Q: A lysine on one of the target's helices faces acidic side chains of the binder. The target is the heme ABC exporter ATP-binding protein CcmA, from a Gammaproteobacteria bacterium, possibly just one domain of it, and the binder is a nanobody.

Target sequence: MEILVNSATCCINSNIIFENANISLTNSEICIIMGPNGCGKTTFIKCLCNIQNLEHGQVLIDSIDLRDADSNYLDNILYIGHKNSLNNDLTVKENLEYLSALDSTANNNEVNKINDAMEYFDLCRYRDFMVSTLSEGNKKKTSLARLIMSSKKIWLLDEPLSSLDEISTKNLINLFSEHQKKGGIIITSSHYDFSESVENFKLFRMEN

Starting nanobody: EVQLVESGGGLVQAGGSLRLSCVASGILFGLIPYAWYRQPPGNERDWVATITRTGTFYADSVKGRFTVSRDNAKNTLYLQMNSLEPEDTATYYCWDADEEIWGQGTLVTVSS

Computed backbone of the complex, before any changes:
């Protein structure tokens, strides 16, 4: 699979958010989008999901414009935004049950994946806790559990390292490497350059 | 800026049906989960249903009676409520998981 961002410009309310962006990615590559807060990283990721329109340029998926692509590309995307997207009125386990359906392919192994995800992110002791009672770091880990439960090839992640302690950060970066080994593609925003900890990377720096 | 506007609430007799609508100012995207919540008078908001790209999920209290659906061409989410009970009396809200934004709500009153 090849993803090509070709001379892409996005405007919101007549304001240029980013201009003339060019990136190419293929299997096993990670793109790290860097820049200060408010420089357009979130908007750029939303453009790759067809959530935000481009003013100029295009996104091509295997040489097909994203605007003309069928659902096959979107079916392979795991999108995790900057907010946790958790239901505060449900327990950790209940949240993981409905989150697994976001990325389900009608596989009946979902229960094992939920347990694996809770173990990976050290969430087992919080299984029956209401999400509203969790620390921000544990809410973030619960949202990131989707990475273990999902079979999606393309990960679009907005600030996934924020609010994580050092151990969890290292574990998440290791998970990125494991996904790359499987041929997965990762596009992620970050305040910090962690490229020394991964292979097959591209840095994309956004202006402010 | 995304805005959500609920409509379709009203007074209905027990056993009746209502269909709620939630119109988004932007495009509804399959990658974003959308949910319905309700707030009974004097109580906290309770989750009702979630619609995702691959499925629908319901609170136990509404399973088999309520159906969530979407019409992407109209940027509209629906909540079909059948076999209504007085316990379903609440203000109903839609919720965008990505922006964590609530609509203004629409009141449903079920009389016995």
């Amino acid at each position: 699979m090849e993803i090509l961002v070709n001379s892409a410009t996005c405007c919101i309310n007549s304001n240029i958010i980013f201009e003339n962006a060019n990136i190419s990615l293929t299997n096993s590559e990670i793109c790290i989008i860097m820049g200060p807060n408010g420089c357009g990283k979130t908007t750029f990721i939303k453009c790759l999901c067809n959530i935000q329109n481009l003013e100029h340029g295009q996104v091509l998926i295997d040489s097909i414009d994203l605007r003309d692509a069928d659902s096959n590309y979107l079916d392979n995307i795991l999108y995790i935004g900057h907010k946790n997207s958790l239901n505060n009125d449900l327990t950790v386990k209940e949240n993981l049950e409905y989150l697994s359906a976001l990325d389900s392919t009608a596989n009946n192994n979902e229960v094992n994946k939920i347990n694996d995800a809770m173990e990976y992110f050290d969430l087992c002791r919080y299984r029956d806790f209401m999400v509203s009672t969790l620390s921000e770091g544990n809410k973030k880990k619960t949202s990131l559990a989707r990475l273990i439960m999902s079979s999606k090839k393309i990960w679009l992640l907005d600030e996934p390292l924020s609010s994580l302690d050092e151990i969890s950060t290292k574990n998440l970066i290791n998970l990125f490497s494991e996904h790359q080994k499987k041929g997965g593609i990762i596009i992620t925003s970050s305040h910090y350059d962690f490229s020394e900890s991964v292979e097959n990377f591209k840095l994309f720096r956004m202006e402010n | 800026e995304v805005q959500l506007v609920e409509s379709g609430g009203g007074l209905v007799q027990a056993g009746g049906s209502l269909r709620l609508s939630c119109v988004a100012s932007g495009i509804l995207f399959g990658l974003i989960p959308y949910a319905w919540y309700r707030q009974p008078p004097g109580n906290e908001r309770d989750w009702v249903a979630t619609i995702t790209r691959t499925g629908t999920f319901y609170a136990d209290s509404v399973k088999g009676r309520f159906t969530v659906s979407r019409d992407n061409a109209k940027n509209t989410l629906y909540l079909q409520m059948n076999s209504l009970e007085p316990e379903d009396t609440a203000t109903y809200y839609c919720w965008d998981a990505d922006e964590e934004i609530w609509g203004q709500g629409t009141l449903v009153t079920v009389s016995s």

With each chain numbered sequentially, how do they fit together?

A: That lysine is Lys46, which forms salt bridges with Asp98 and Glu99 in the binder's CDR3. CDR1 lies against the target's Ile51, Leu74 and Tyr79, while CDR2 reaches its Asp75, Tyr98 and Leu102. Every structure and binding outcome here is computed, and none is measured.

Q: The first round tries F29I/I32Y. Should I worry about binding?

A: Yes, it is predicted to worsen. In CDR1, Phe29 rests on the target's Asn50 and Ile51, and Ile32 on its Ile51 and Tyr79. The variant has no reliable placement, so neither mutation can be singled out. The starting design stays.

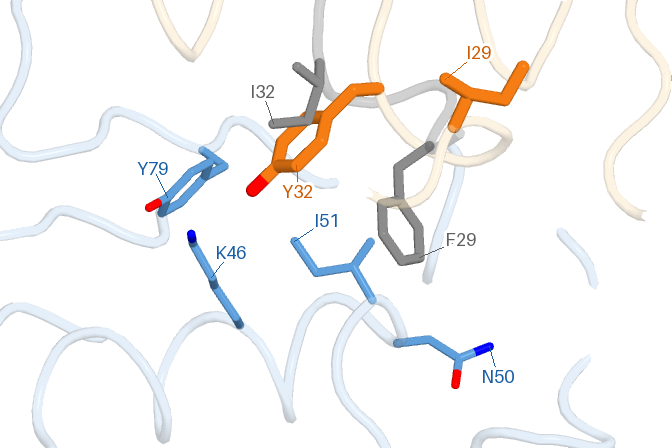
F29I/I32Y near the target's Asn50, Ile51 and Tyr79, with old side chains gray, new ones orange and target residues blue. These views use one predicted model apiece and draw its polar contacts as dashes; the text counts only contacts that most of the models share.

Q: How would E100D change the interaction?

A: It likely wouldn't change it. Glu100 in CDR3 lies against the target's Lys83, which the shorter aspartate only grazes while keeping the same charge. Close packing there seems dispensable, and the mutation is not kept.

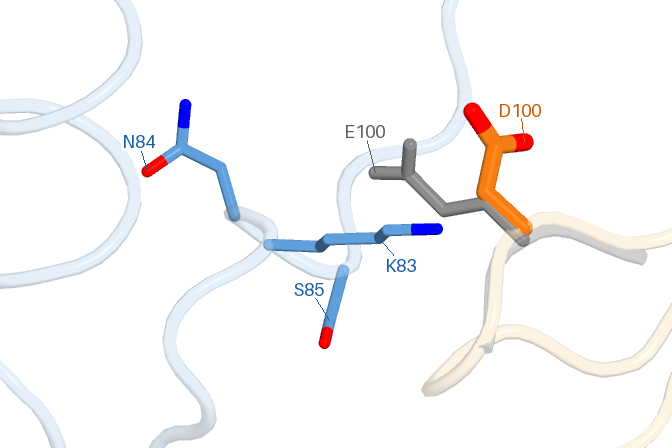
E100D beside the target's Lys83, Asn84 and Ser85.

Q: Does F29S weaken or strengthen the association?

A: It is predicted to strengthen it greatly. Serine gives up the ring's packing on the target's Asn50 and Ile51, just brushing the latter. Binder Leu31 gains the target's Tyr79 and Pro33 gains its Tyr98, although Ile32, Tyr37 and Trp95 each lose packing. Removing the ring may let CDR1 settle differently. This becomes the best design so far.

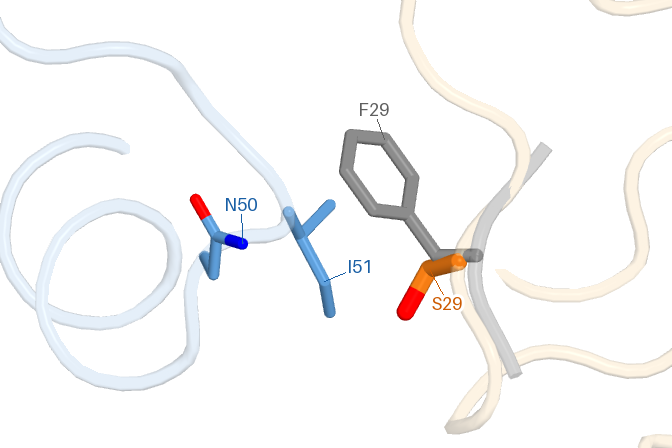
F29S beside the target's Asn50 and Ile51.

Q: On that design, what is the expected effect of I27S/S29W?

A: It is expected to diminish binding sharply. Position 27 remains marginal, but Trp29 reaches away from the target's Ile51 to its Ala69, Asp70 and Leu74. Binder Pro33 loses the target's Tyr98, and Thr54 loses a hydrogen bond to its Ala101 backbone. The large ring may displace the loop, though its effect is not isolated.

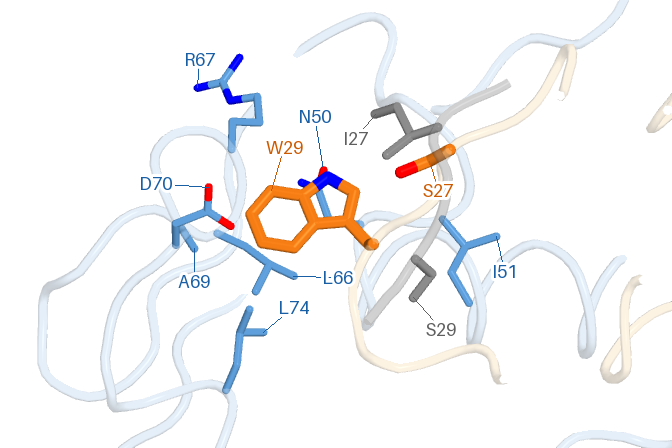
I27S/S29W with the target's Asn50, Ile51, Ala69, Asp70 and Leu74.

Q: Would P33A/E100G compromise the hold?

A: Yes, severely, by the prediction. Pro33 in CDR1 packs against the target's Tyr98 and Leu102, whereas alanine keeps only Tyr98. Gly100 gives up both the target's Lys83 and a hydrogen bond to its Ser85 backbone. Either loss could matter, as could the added flexibility of both loops.

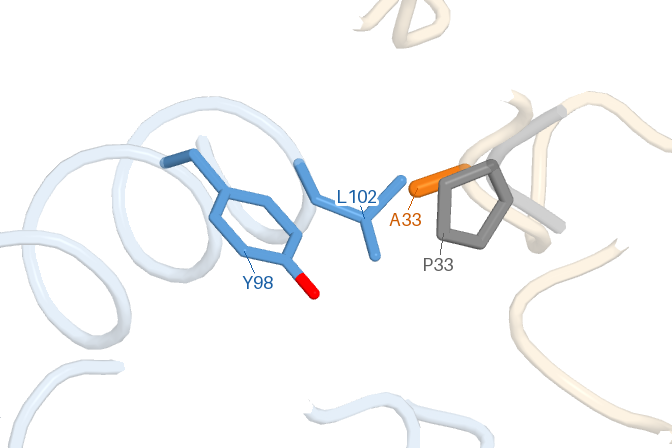
P33A beside the target's Tyr98 and Leu102.

Q: How does I32L alter the interaction?

A: The modelled interaction is greatly diminished. Leucine retains isoleucine's contact with the target's Ile51 and adds Tyr79, but binder Leu31 loses that tyrosine. The contacts alone hardly explain so large a drop. Since the two side chains are equally large and hydrophobic, isoleucine's branching near the backbone may be what suits this spot.

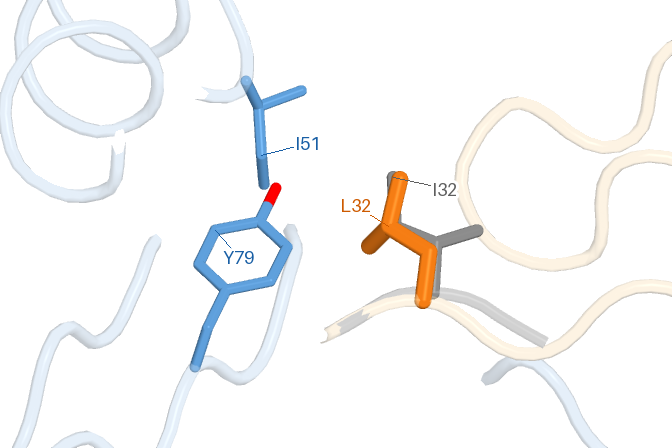
I32L beside the target's Ile51 and Tyr79.

Q: Might L31Y/A97Y/E100N wreck binding?

A: Yes, binding is predicted to be far worse. Tyr31 keeps leucine's target partners, Cys49, Leu74 and Tyr79, and adds Ile77. Tyr97 spreads across the target's Ser85, Leu86 and Asn87, bonding to Asn87 but losing alanine's backbone hydrogen bond with Ser85. Asn100 stays on the target's Lys83 but also loses its Ser85 bond. The extra packing may not repay those lost bonds.

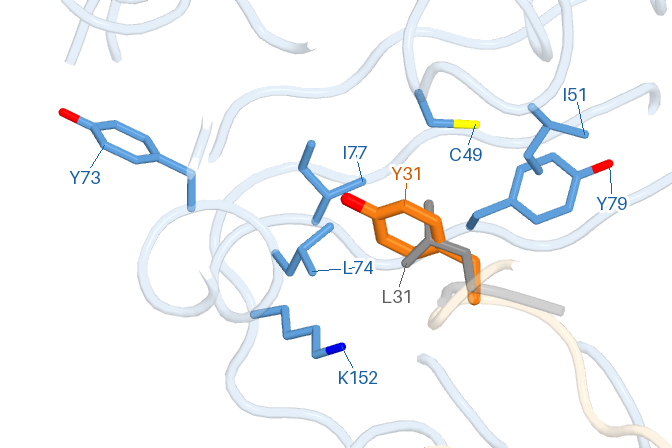
L31Y among the target's Cys49, Leu74, Ile77 and Tyr79.

Q: What would I27L/S29A do to the interaction?

A: It would be expected to weaken it considerably. Leu27, like isoleucine, only skims the target, while Ala29 presses more closely on the target's Ile51 than serine does. Binder Ile32 regains the target's Tyr79, and Pro33 loses its Tyr98. Small size alone may not be enough at position 29, but the accompanying mutation leaves that open.

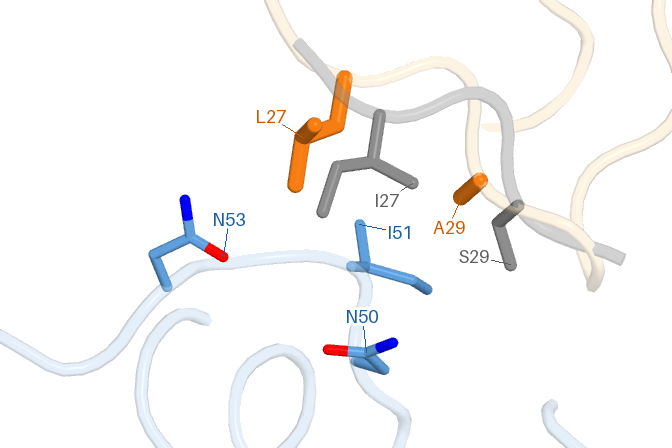
I27L/S29A near the target's Asn50, Ile51 and Asn53.

Q: Does L31Y/P33V strengthen or weaken the association?

A: It weakens it greatly in the prediction. Leu31 normally sits on the target's Cys49, Leu74 and Tyr79, and Pro33 on its Tyr98 and Leu102. With a larger polar ring at one position and proline's rigidity gone at the other, no dependable arrangement emerges. Either could be responsible.

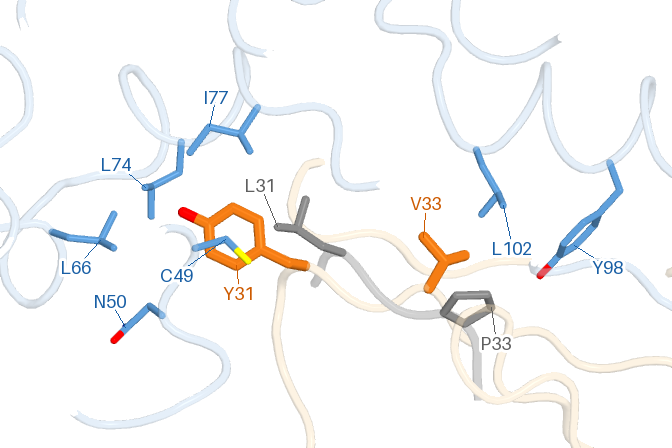
L31Y/P33V with the target's Cys49, Leu74, Tyr98 and Leu102.

Q: What effect is expected from P33T/D98R?

A: Diminished binding is expected. Asp98 pairs with the target's Lys46 and both packs on and hydrogen-bonds to its Tyr79. Arginine reverses the charge and finds no lasting partner. The binder adopts a different pose, with Thr33 leaving the target's Tyr98 and Leu102 for its Glu2 and Leu4. Repulsion from the lysine is a plausible cause, though proline is lost too.

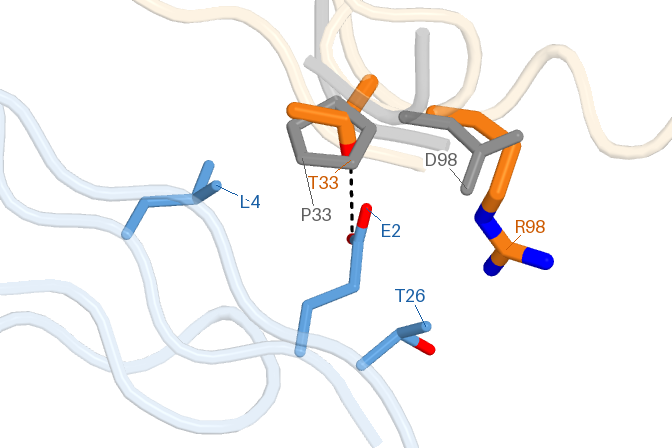
P33T/D98R near the target's Glu2, Leu4 and Thr26, with the old binder laid onto the new pose.

Q: Would E99H loosen the binder's hold?

A: Yes, the computed hold is much poorer, and the complex becomes uncertain. Glu99 in CDR3 forms a salt bridge with the target's Lys46 and a backbone hydrogen bond to its Lys83. Histidine is mostly neutral, so this single mutation suggests that the negative charge is important.

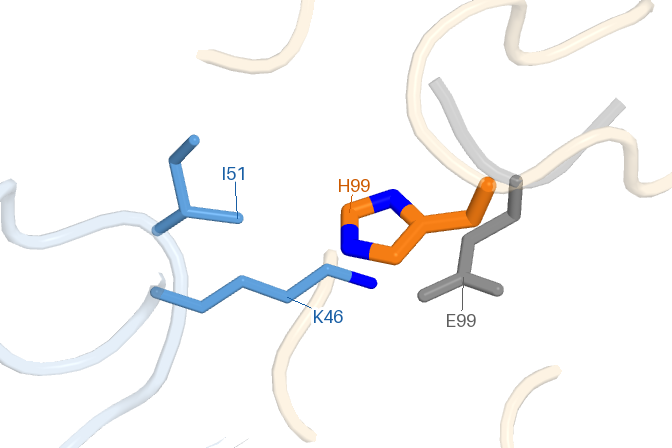
E99H near the target's Lys46 and Ile51, with the variant laid onto the earlier design's pose.

Q: State how T54L/E99Y alters the interaction.

A: It is strongly diminished in the prediction, with no trustworthy placement. Leucine lacks the hydroxyl that lets Thr54 in CDR2 bond to the target's Ala101 backbone, and tyrosine cannot replace Glu99's salt bridge to its Lys46. The lost charge could suffice, given the previous round.

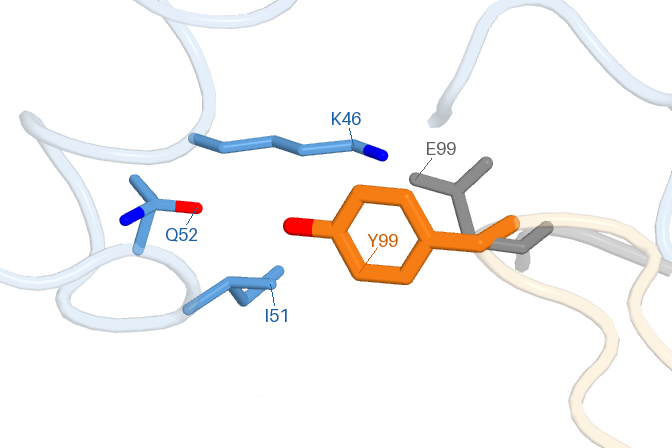
E99Y near the target's Lys46, Ile51 and Gln52, with the variant laid onto the earlier design's pose.

Q: Should I be worried about I32W?

A: Yes, binding is predicted to worsen greatly. Ile32 fits against the target's Ile51, but with tryptophan the binder cannot be placed reliably. Together with the leucine result, this suggests that the position needs a particular shape, and that hydrophobicity is not enough.

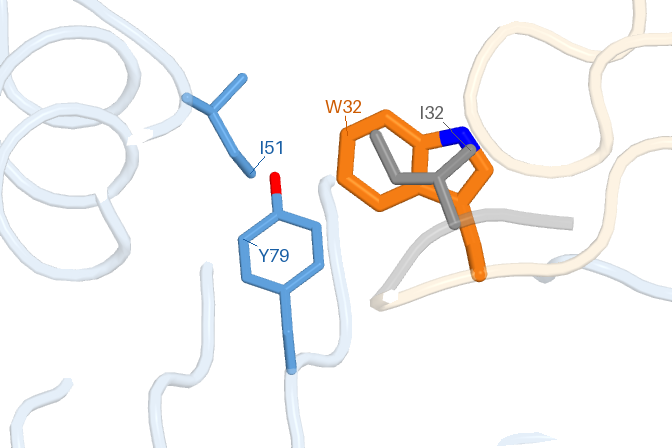
I32W beside the target's Ile51 and Tyr79.

Q: How would G30S/T50S change the interaction?

A: It would be expected to strengthen it. Ser30 in CDR1 packs on the target's Leu74, which glycine only brushes. Ser50 in CDR2 stays against the target's Tyr98 despite losing a methyl group. Binder Thr52 now meets that ring too, and Arg53 gains a hydrogen bond to the target's Leu74 backbone. CDR2 may be sitting more snugly, but the credit cannot be divided. Both mutations join F29S in the best design so far.

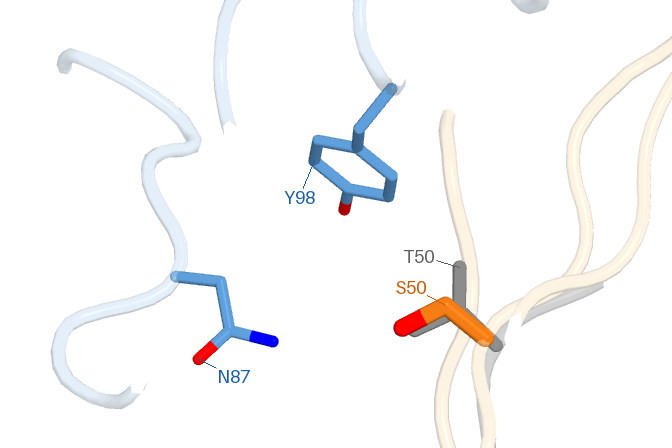
T50S beside the target's Asn87 and Tyr98.

Q: Does S50G/T54I weaken or strengthen that design's association?

A: It is predicted to weaken it greatly. Gly50 scarcely reaches the target's Tyr98, and Ile54 trades threonine's bond to the target's Ala101 for packing on its Ser104. Binder Tyr34 and Tyr37 gain hydrogen bonds, but Ser30 leaves the target's Leu74 and framework Trp47 loses its Asp89. The pair seems to shift the binder across the site.

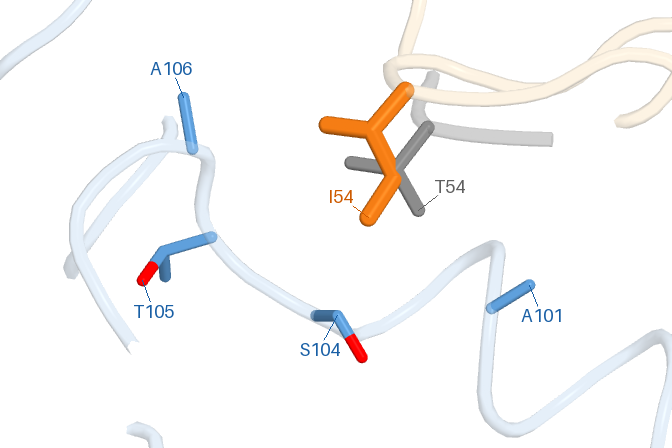
T54I near the target's Ala101, Ser104, Thr105 and Ala106.

Q: What is the expected effect of A97V/E100M?

A: It is expected to diminish binding severely. Ala97 lies against the target's Ser85 and bonds to it through the backbone, while Glu100 rests on its Lys83. The variant has no convincing placement. Valine might crowd that close approach, or methionine might suit the polar loop poorly.

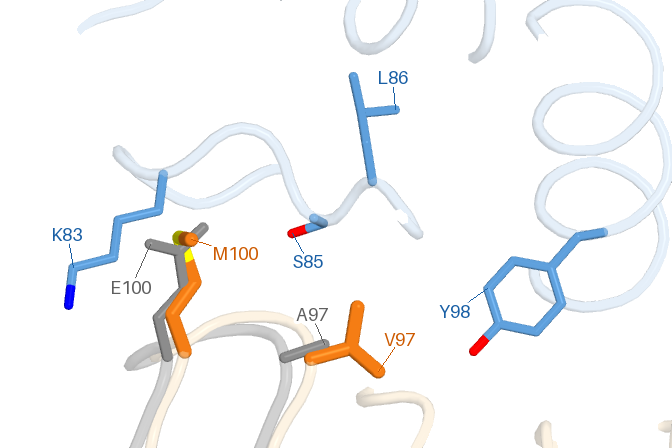
A97V/E100M with the target's Lys83, Ser85, Leu86 and Tyr98.

Q: Would S30A compromise the hold?

A: Yes, the predicted hold is far weaker. Alanine only grazes the target's Leu74, where serine packs, and binder Arg53 loses its bond to that residue's backbone. A new bond from binder Tyr37 to the target's Asn87 does not appear to compensate. Serine's hydroxyl may support a loop shape that alanine cannot.

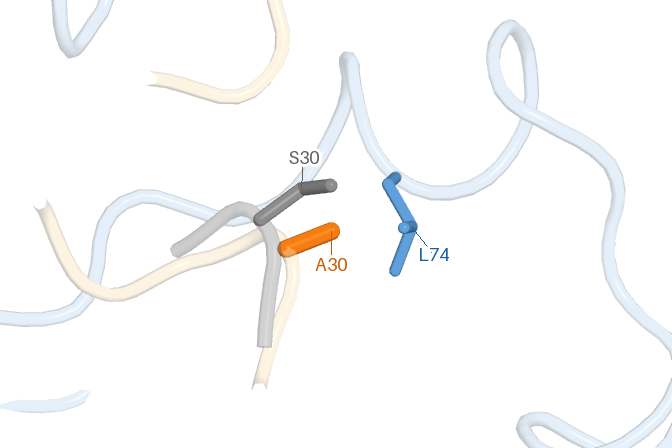
S30A beside the target's Leu74.

Q: How does S30G/T54G/E100Q alter the interaction?

A: The modelled interaction is enhanced. Gly30 leaves the target's Leu74, so that contact is not essential, and glycine's flexibility may offer something alanine lacks. Gly54 swaps the bond to the target's Ala101 for a backbone bond to its Ser104, and neutral Gln100 stays on its Lys83.

Binder Leu31 loses the target's Leu74 and Tyr79, Ile32 picks up Tyr79, and Pro33 moves from the target's Tyr98 to its Ser85. Binder Asp46 also comes near the target's like-charged Asp89. These mixed changes do not reveal which mutation helps, and all three are kept.

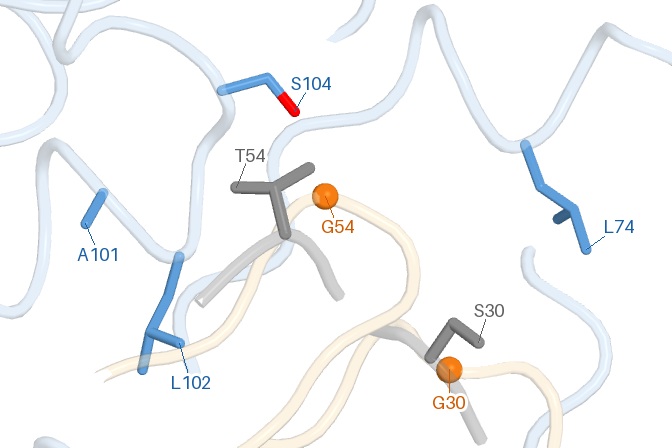
S30G/T54G with the target's Leu74, Ala101, Leu102 and Ser104.

Q: Which design is best overall?

A: That last one, which carries F29S/T50S/T54G/E100Q, with position 30 back at glycine. It is predicted to bind far better than the start, and its modelled interface is confident.

Final nanobody: EVQLVESGGGLVQAGGSLRLSCVASGILSGLIPYAWYRQPPGNERDWVASITRGGTFYADSVKGRFTVSRDNAKNTLYLQMNSLEPEDTATYYCWDADEQIWGQGTLVTVSS

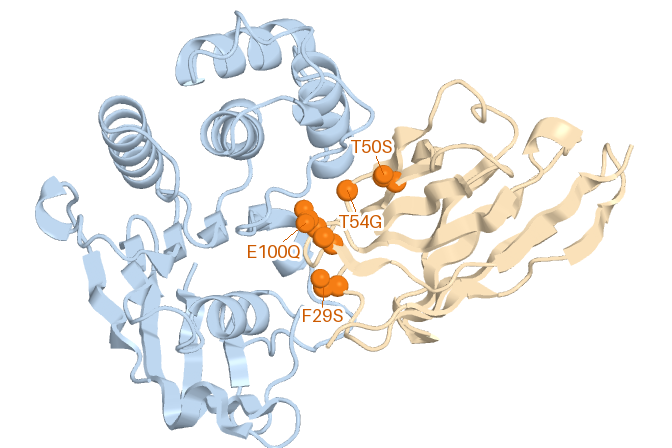
The whole final complex, with the target pale blue, the binder pale orange and side chains that differ from the start as orange spheres.

Q: What does this target want from a binder?

A: The predictions favor acidic residues at binder positions 98 and 99 facing the target's Lys46, with Asp98 also bonding to its Tyr79. The evidence is most direct for Glu99. Beside them, they favor a small Ala97 against the target's Ser85 and a polar residue such as Gln100 on its Lys83.

In CDR1, they favor serine over phenylalanine at 29, glycine or serine at 30, and a closely fitted hydrophobic run: Leu31 on the target's Cys49 and Ile77, Ile32 on its Ile51 and Tyr79, and Pro33 on its Leu102.

In CDR2, the favored design has small residues, with Ser50 bonding to the target's Tyr98 and Gly54 to its Ser104, though neither is tested alone. Binder Arg53 pairs with the target's Asp75, and binder Trp47 and Phe57 pack around its Tyr98.

The clearest things to avoid are histidine at 99, leucine or tryptophan at 32, and alanine at 30. Replacing Pro33, reversing the charge at 98, and enlarging 31, 54 or 97 also accompany weaker predicted binding, but only in combination with other mutations. Throughout, the predictions favor shape and charge matching over added bulk.